The binder covered a largely hydrophobic patch on a bacterial carbonic anhydrase, formed by one helix and nearby loops.

Target sequence: MFDDLMDGNARYAESFDLADMPGQAARGVGIVCCMDSRLDPPAIFDLKVGDAKVLRTPGGRLTPDAHIGLIVGSHVLGIDRIVMLAHTKCAMASGDDTSVIEKVRQTDGTDLSGMRIGSTPDQMAGLRHDVATLRRDPLVAADVCGMVYDVTTGQVERVC

Starting minibinder, 63 residues: SREFLNQRLDILIEADKPVEKKKKLARGIIRLYWELYDNAFEDEEDYEEYEREKIEAIEKKAQ

Here is the predicted structure of the unmutated complex.
Amino acid sequence: MFDDLMDGNARYAESFDLADMPGQAARGVGIVCCMDSRLDPPAIFDLKVGDAKVLRTPGGRLTPDAHIGLIVGSHVLGIDRIVMLAHTKCAMASGDDTSVIEKVRQTDGTDLSGMRIGSTPDQMAGLRHDVATLRRDPLVAADVCGMVYDVTTGQVERVC
Amino acid sequence: SREFLNQRLDILIEADKPVEKKKKLARGIIRLYWELYDNAFEDEEDYEEYEREKIEAIEKKAQ
């Protein structure tokens, strides 16, 4: 059932030239995002292999394991800036874009009216909560922000 | 269980950082992990034994 993956790996290995790539994040970036297959976080930010650490979690949330991983990464693996990355049309948080746009505007004045979010107020609250959690944690040695990726346009907007 | 914590602490143990800094980080990480996962440790004795084990591993790596 996995032969196509082994065939793919055989092709990948034929031209492989990254044997000496260090394990540190060369651009100092740690990214946490959803497991959604439409997301390619390095490509979204025009990053190359080795530039960033990427963690995938259900709904892009700050799970306990991601939290601990970011602490260690910020001290040992070269992470000095962390992006919590939400995305539109998330299966974990589908909802009415109009209500989310208005709620975000009422919360802090951010205008998302040009973006098709596909999310609920709970998703945006979760993103803001997770960013605040990391920012308050004295064990985290990195700057933190929250962003939203639009799966229909490929654009990212910083929201906190 | 504690497999993700073990993996993260192994990275820290192997890091080229001052021993006292690694010990401080390990203590903070272990306590935070217990706070984040109610079932991470059976009781305070289990937590203290685990912490002692990791601190000793950090010290052994330095020498």

The binder's first two helices lay against the target from P64 to V76, while its third made no steady contact. Each variant was built on the template, the best design so far. All structures and binding outcomes here came from prediction, and none from experiment.

The first mutation, E51L, replaced a glutamate in binder helix 3 that had no steady target contact. Predicted binding was sharply reduced, and the binder could no longer be placed with confidence. Interface contacts did not explain the loss.

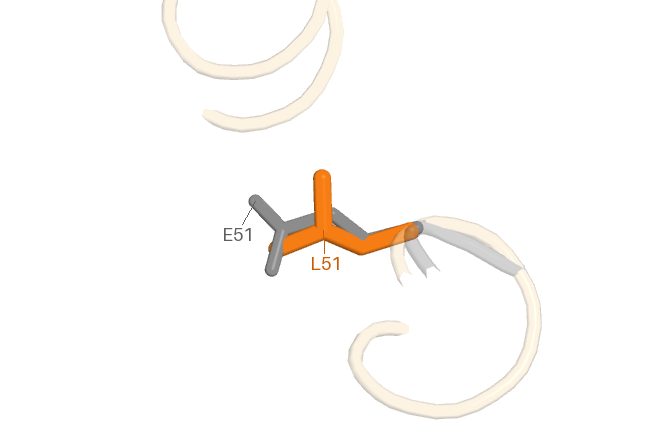
E51L overlaid on the template's pose, with the old side chain gray and the new orange; target residues, blue elsewhere, are too distant to appear. In every panel, a dashed line is a polar contact in that particular model; the description keeps to bonds found in a majority of the models.

In helix 2, L36F changed a leucine that rested against target P64 and H67. The variant ranked far worse. No reliable pose emerged, perhaps because the rigid ring was too bulky for that spot.

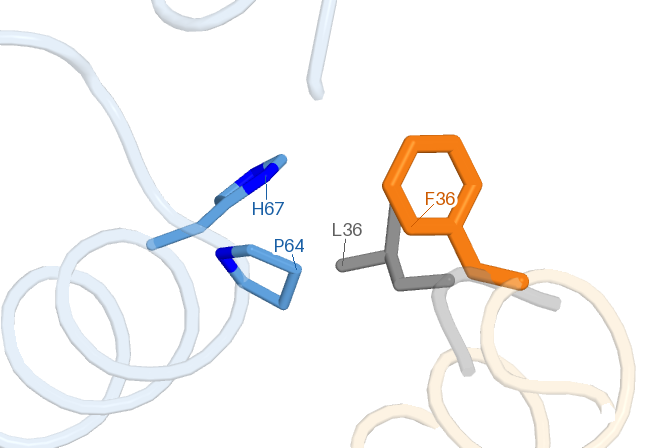
L36F overlaid on the template's pose, beside target P64 and H67.

One turn earlier, L32F altered a leucine touching target H67 and I68. Computed binding went down steeply. The binder's placement became uncertain, suggesting that an aromatic ring fitted poorly here.

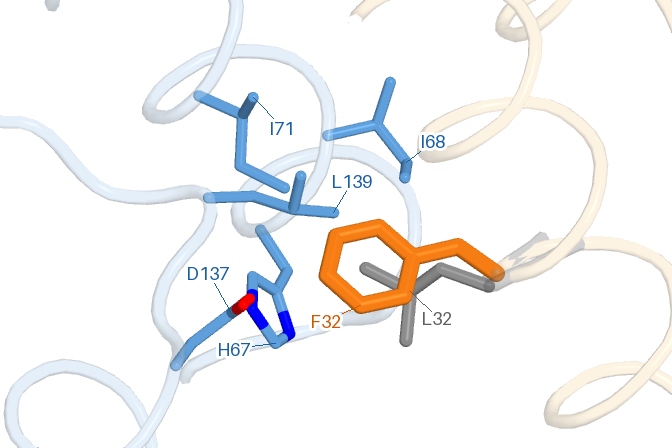
L32F on the template's pose, near target H67, I68, I71, D137 and L139.

Y37T shortened a loop residue that lay against target P64 and hydrogen-bonded to D65. This variant scored far below the template and had no dependable pose. Threonine kept a hydroxyl but probably lacked the reach to replace either contact.

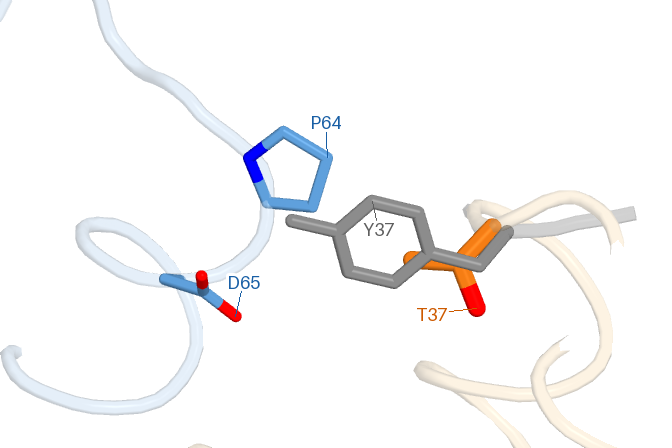
Y37T on the template's pose, with target P64 and D65.

I11M and I29V were made together. I11, in helix 1, had touched target V72 and V76, and I29, in helix 2, had touched I68 and I71. Predicted binding was essentially unchanged, and neither mutation was kept. M11 met target L77 instead, while V29 retained its partners. Binder F4 gained target I68 and G69, and binder L5 reached I68 as R8 lost it. These packing changes may have balanced out.

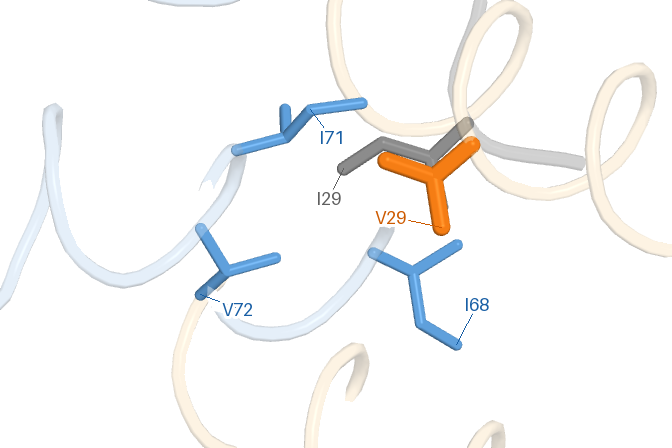
I29V beside target I68, I71 and V72.

The next variant combined I11N, at the contact with target V72 and V76, and L36V, at the contact with P64 and H67. The modelled interaction got much weaker, leaving no trustworthy pose. A polar amide against the valines or a shorter, β-branched residue at 36 could have been responsible.

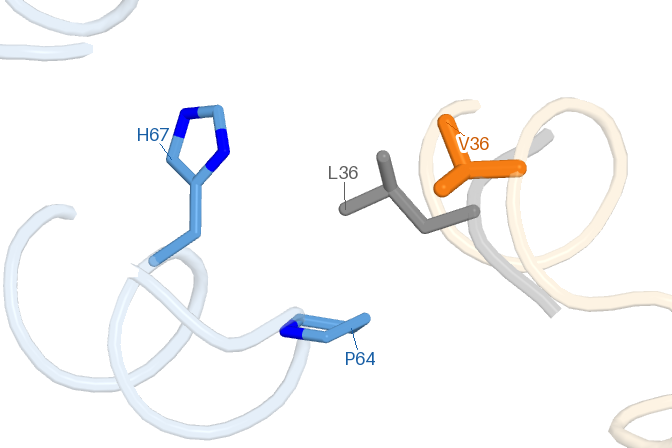
L36V on the template's pose, with target P64 and H67.

L12I and L25Y changed a helix 1 leucine that grazed target V76 and a helix 2 leucine that leaned on target H75. The pair ranked far worse and could not be confidently positioned. Crowding by the tyrosine was plausible, although its effect was not isolated.

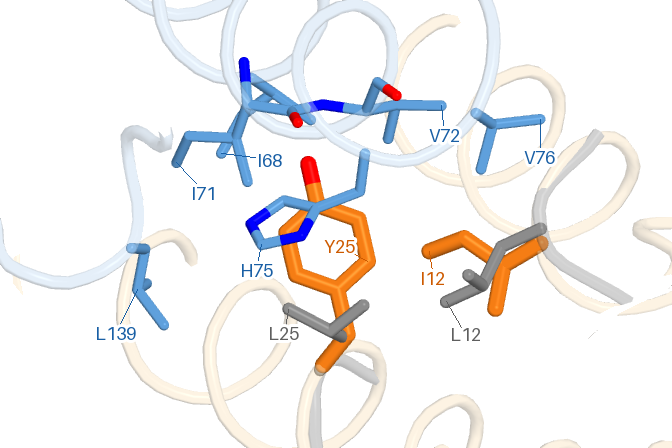
L25Y and L12I on the template's pose, near target I68, I71, V72, H75, V76 and L139.

R8A removed a helix 1 arginine lying against target I68 and G69, while E48K reversed a helix 3 charge outside the interface. Computed binding stayed about level, so the template was retained. A8 only brushed target I68 and V72, but binder Y33 now packed against I68, possibly compensating for the arginine.

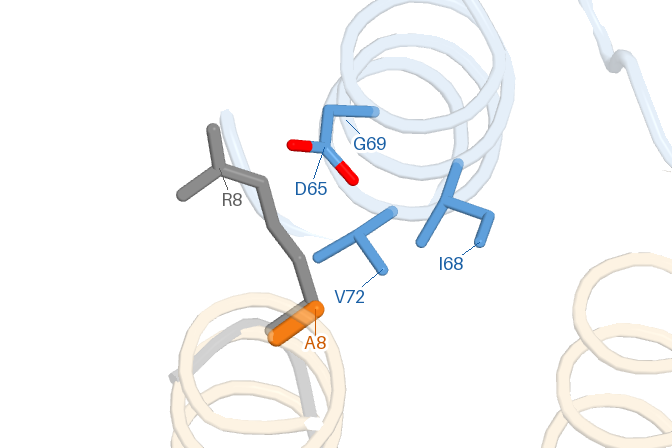
R8A with target D65, I68, G69 and V72.

Y33H replaced that helix 2 tyrosine, which in the template only skimmed target D65 and I68. Predicted binding was greatly reduced, with no reliable placement. Such light contacts did not account for this; the tyrosine may also have supported the binder's fold.

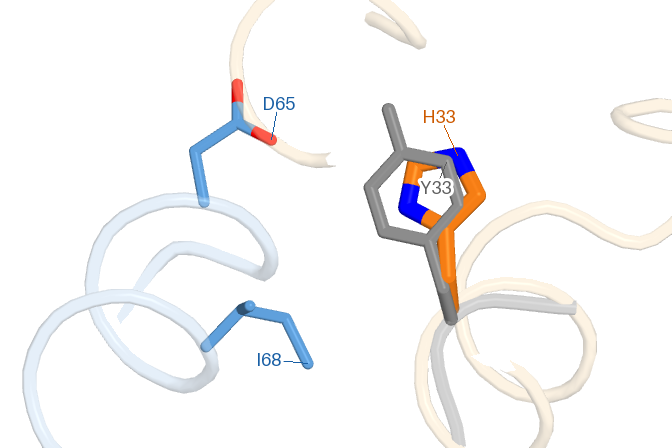
Y33H on the template's pose, beside target D65 and I68.

K21L changed a helix 2 lysine that had no steady partner on the target. The variant scored above the template and replaced it. L21 lightly touched target H75, and target I68 gained binder Y33 while losing L32. Leucine may have steadied the helix or extended the nonpolar edge of the interface.

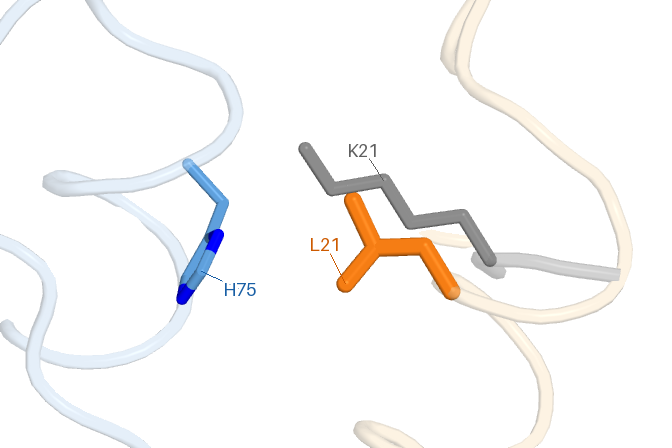
K21L beside target H75.

On this template, F4E replaced the helix 1 ring that rested on target D65. Computed binding went far down, and no convincing pose remained. The mutation probably both removed packing surface and brought two negative charges together.

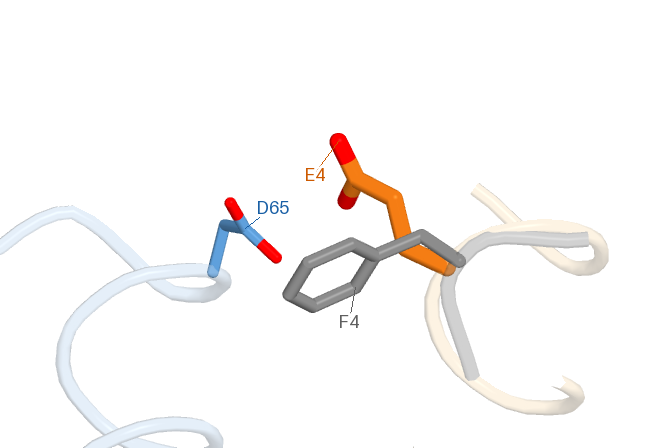
F4E on the template's pose, with target D65.

L36E altered the leucine that now packed only against target P64. The modelled interaction got stronger, and the mutation joined K21L in the template. E36 still lay against P64, while binder K24 gained target L139 and binder L32 gained target P64 and I68. Glutamate's flexible stem may have preserved the packing while its charged tip faced water, an option unavailable to phenylalanine or valine.

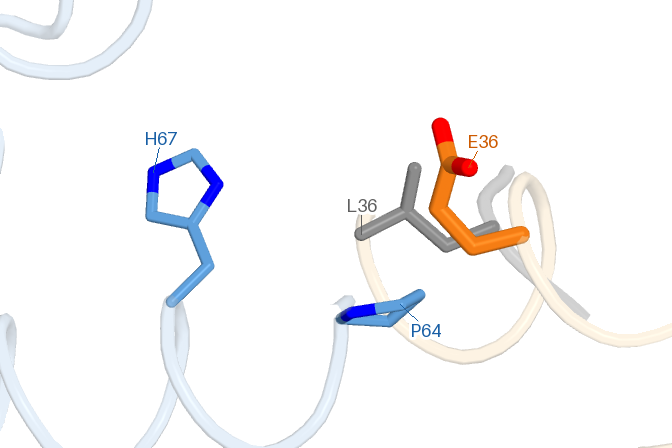
L36E with target P64 and H67.

R8A was then paired with D46E. The arginine now touched target I68, whereas the aspartate, in helix 3, had no steady contact. Predicted binding was improved, and both mutations were carried forward. A8 grazed target I68 and V72, the backbone of binder S1 hydrogen-bonded to target D65, and binder F4 reached target G69. Alanine may have let helix 1 settle closer. However, R8A had brought no gain alongside E48K, so the partner mutation or the altered template could have mattered.

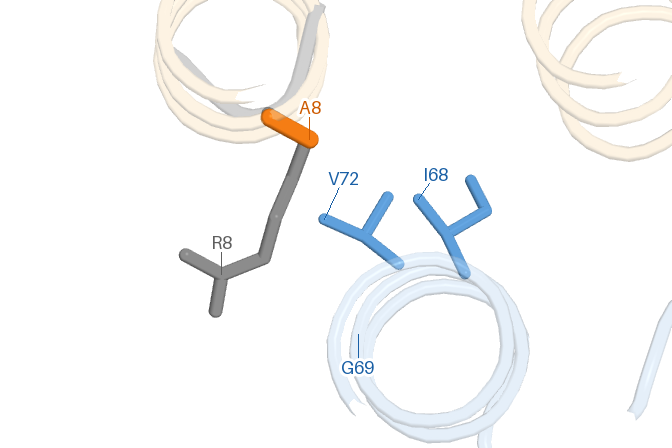
R8A near target I68, G69 and V72.

Q7E added a charge at a helix 1 position without a lasting target contact. The variant ranked about the same and was set aside. E7 found no partner either, consistent with a side chain facing solvent.

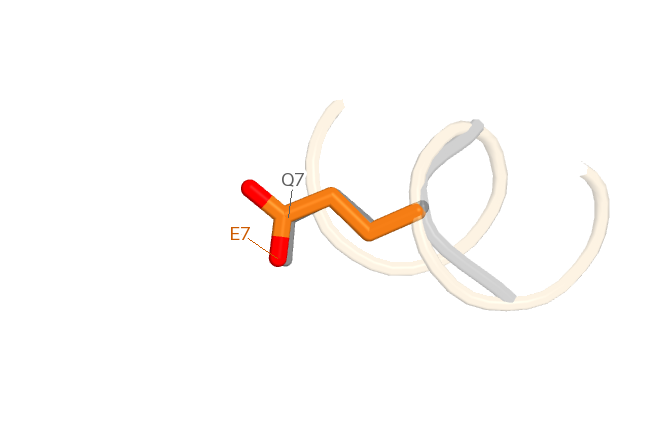
Q7E, with no target residue close enough to be drawn.

In helix 3, R52E reversed the charge of another residue outside the interface. Computed binding hardly moved, and the template stood. E52 made no steady contact, and binder F4 lost target G69 at little apparent cost.

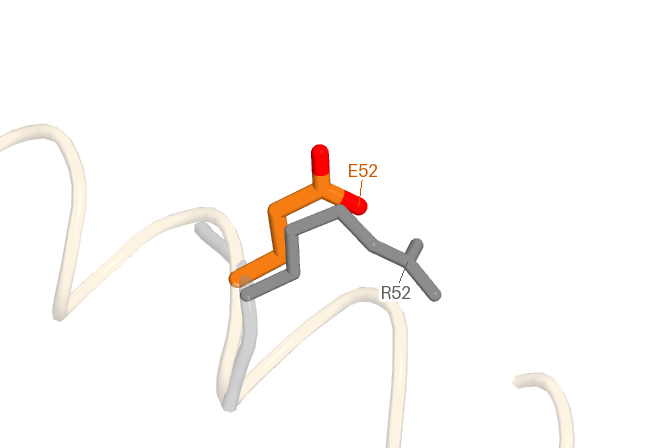
R52E, with no target residue near enough to show.

E36D trimmed a methylene from the glutamate lying against target P64. It scored below the template. D36 still touched P64, so the contacts gave no clear explanation; the shorter chain may have placed its charge less well, or aspartate may have destabilized the helix.

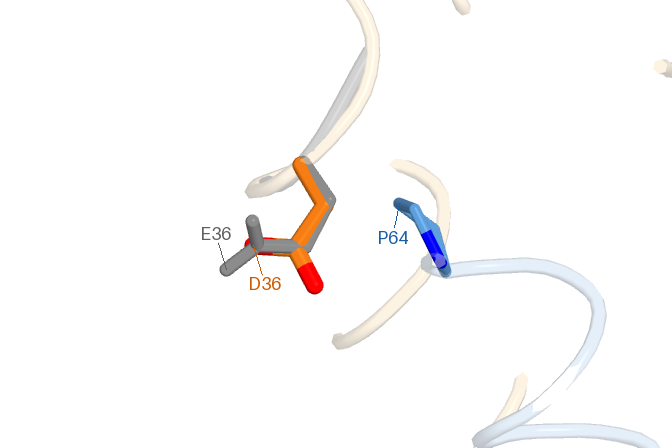
E36D beside target P64.

I11P and L25K replaced the isoleucine on target V72 and V76 and the leucine now on target H75 and L139. The modelled interaction became far weaker, with no credible pose. Proline could have disrupted helix 1, and lysine could have put a charge into nonpolar packing, but the two effects were not separated.

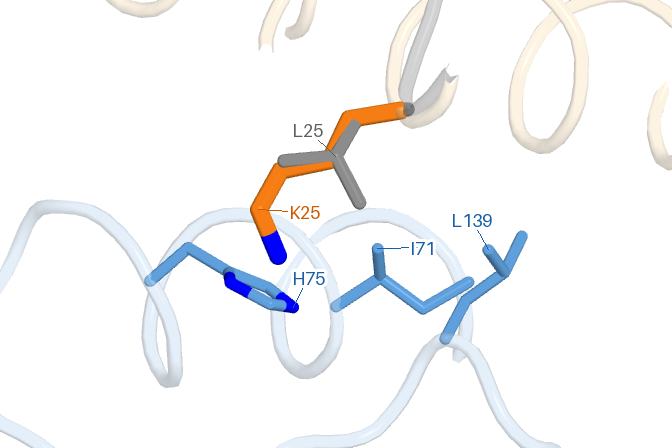
L25K on the template's pose, near target I71, H75 and L139.

The best design overall carried R8A, K21L, L36E and D46E. It ranked far better than the starting design, and its interface was predicted with confidence.

Final sequence: SREFLNQALDILIEADKPVELKKKLARGIIRLYWEEYDNAFEDEEEYEEYEREKIEAIEKKAQ

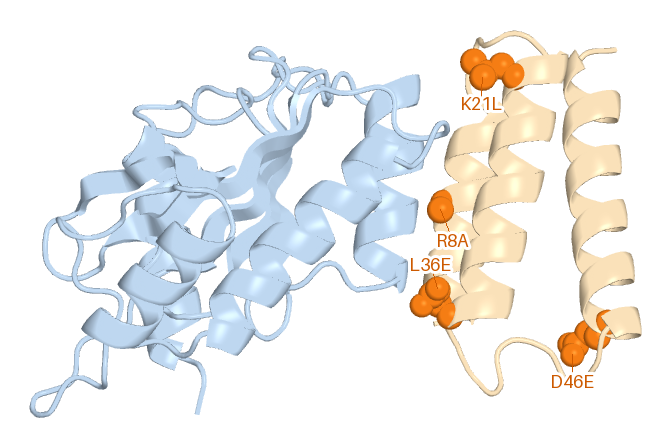
The final complex, with the target pale blue, the binder pale orange and the side chains changed from the start as orange spheres.

On this target, the predictions favored an aliphatic core: binder I11 on target V72 and V76, L25 on H75 and L139, I29 on I68 and I71, and L32 on H67 and I68. The conservative pair of methionine at 11 and valine at 29 was tolerated. Aromatic residues were preferred at binder F4, Y33 and Y37, around target P64 to G69, with Y37 and the S1 backbone hydrogen-bonding to target D65. At the other end, binder A15 rested on target V76, and binder K17 hydrogen-bonded to the backbone of target H75.

Around this core, the predictions favored leucine over lysine at binder position 21 and glutamate over leucine or aspartate at 36, and they accommodated alanine at 8. They argued against phenylalanine at 32 or 36, an acid at 4, and smaller polar residues at 33 or 37. Asparagine or proline at 11 and tyrosine or lysine at 25 also looked unfavorable, though each was tried only in a pair. Charge changes outside the interface mostly mattered little, but E51L showed that even a residue with no steady target contact could strongly affect predicted binding.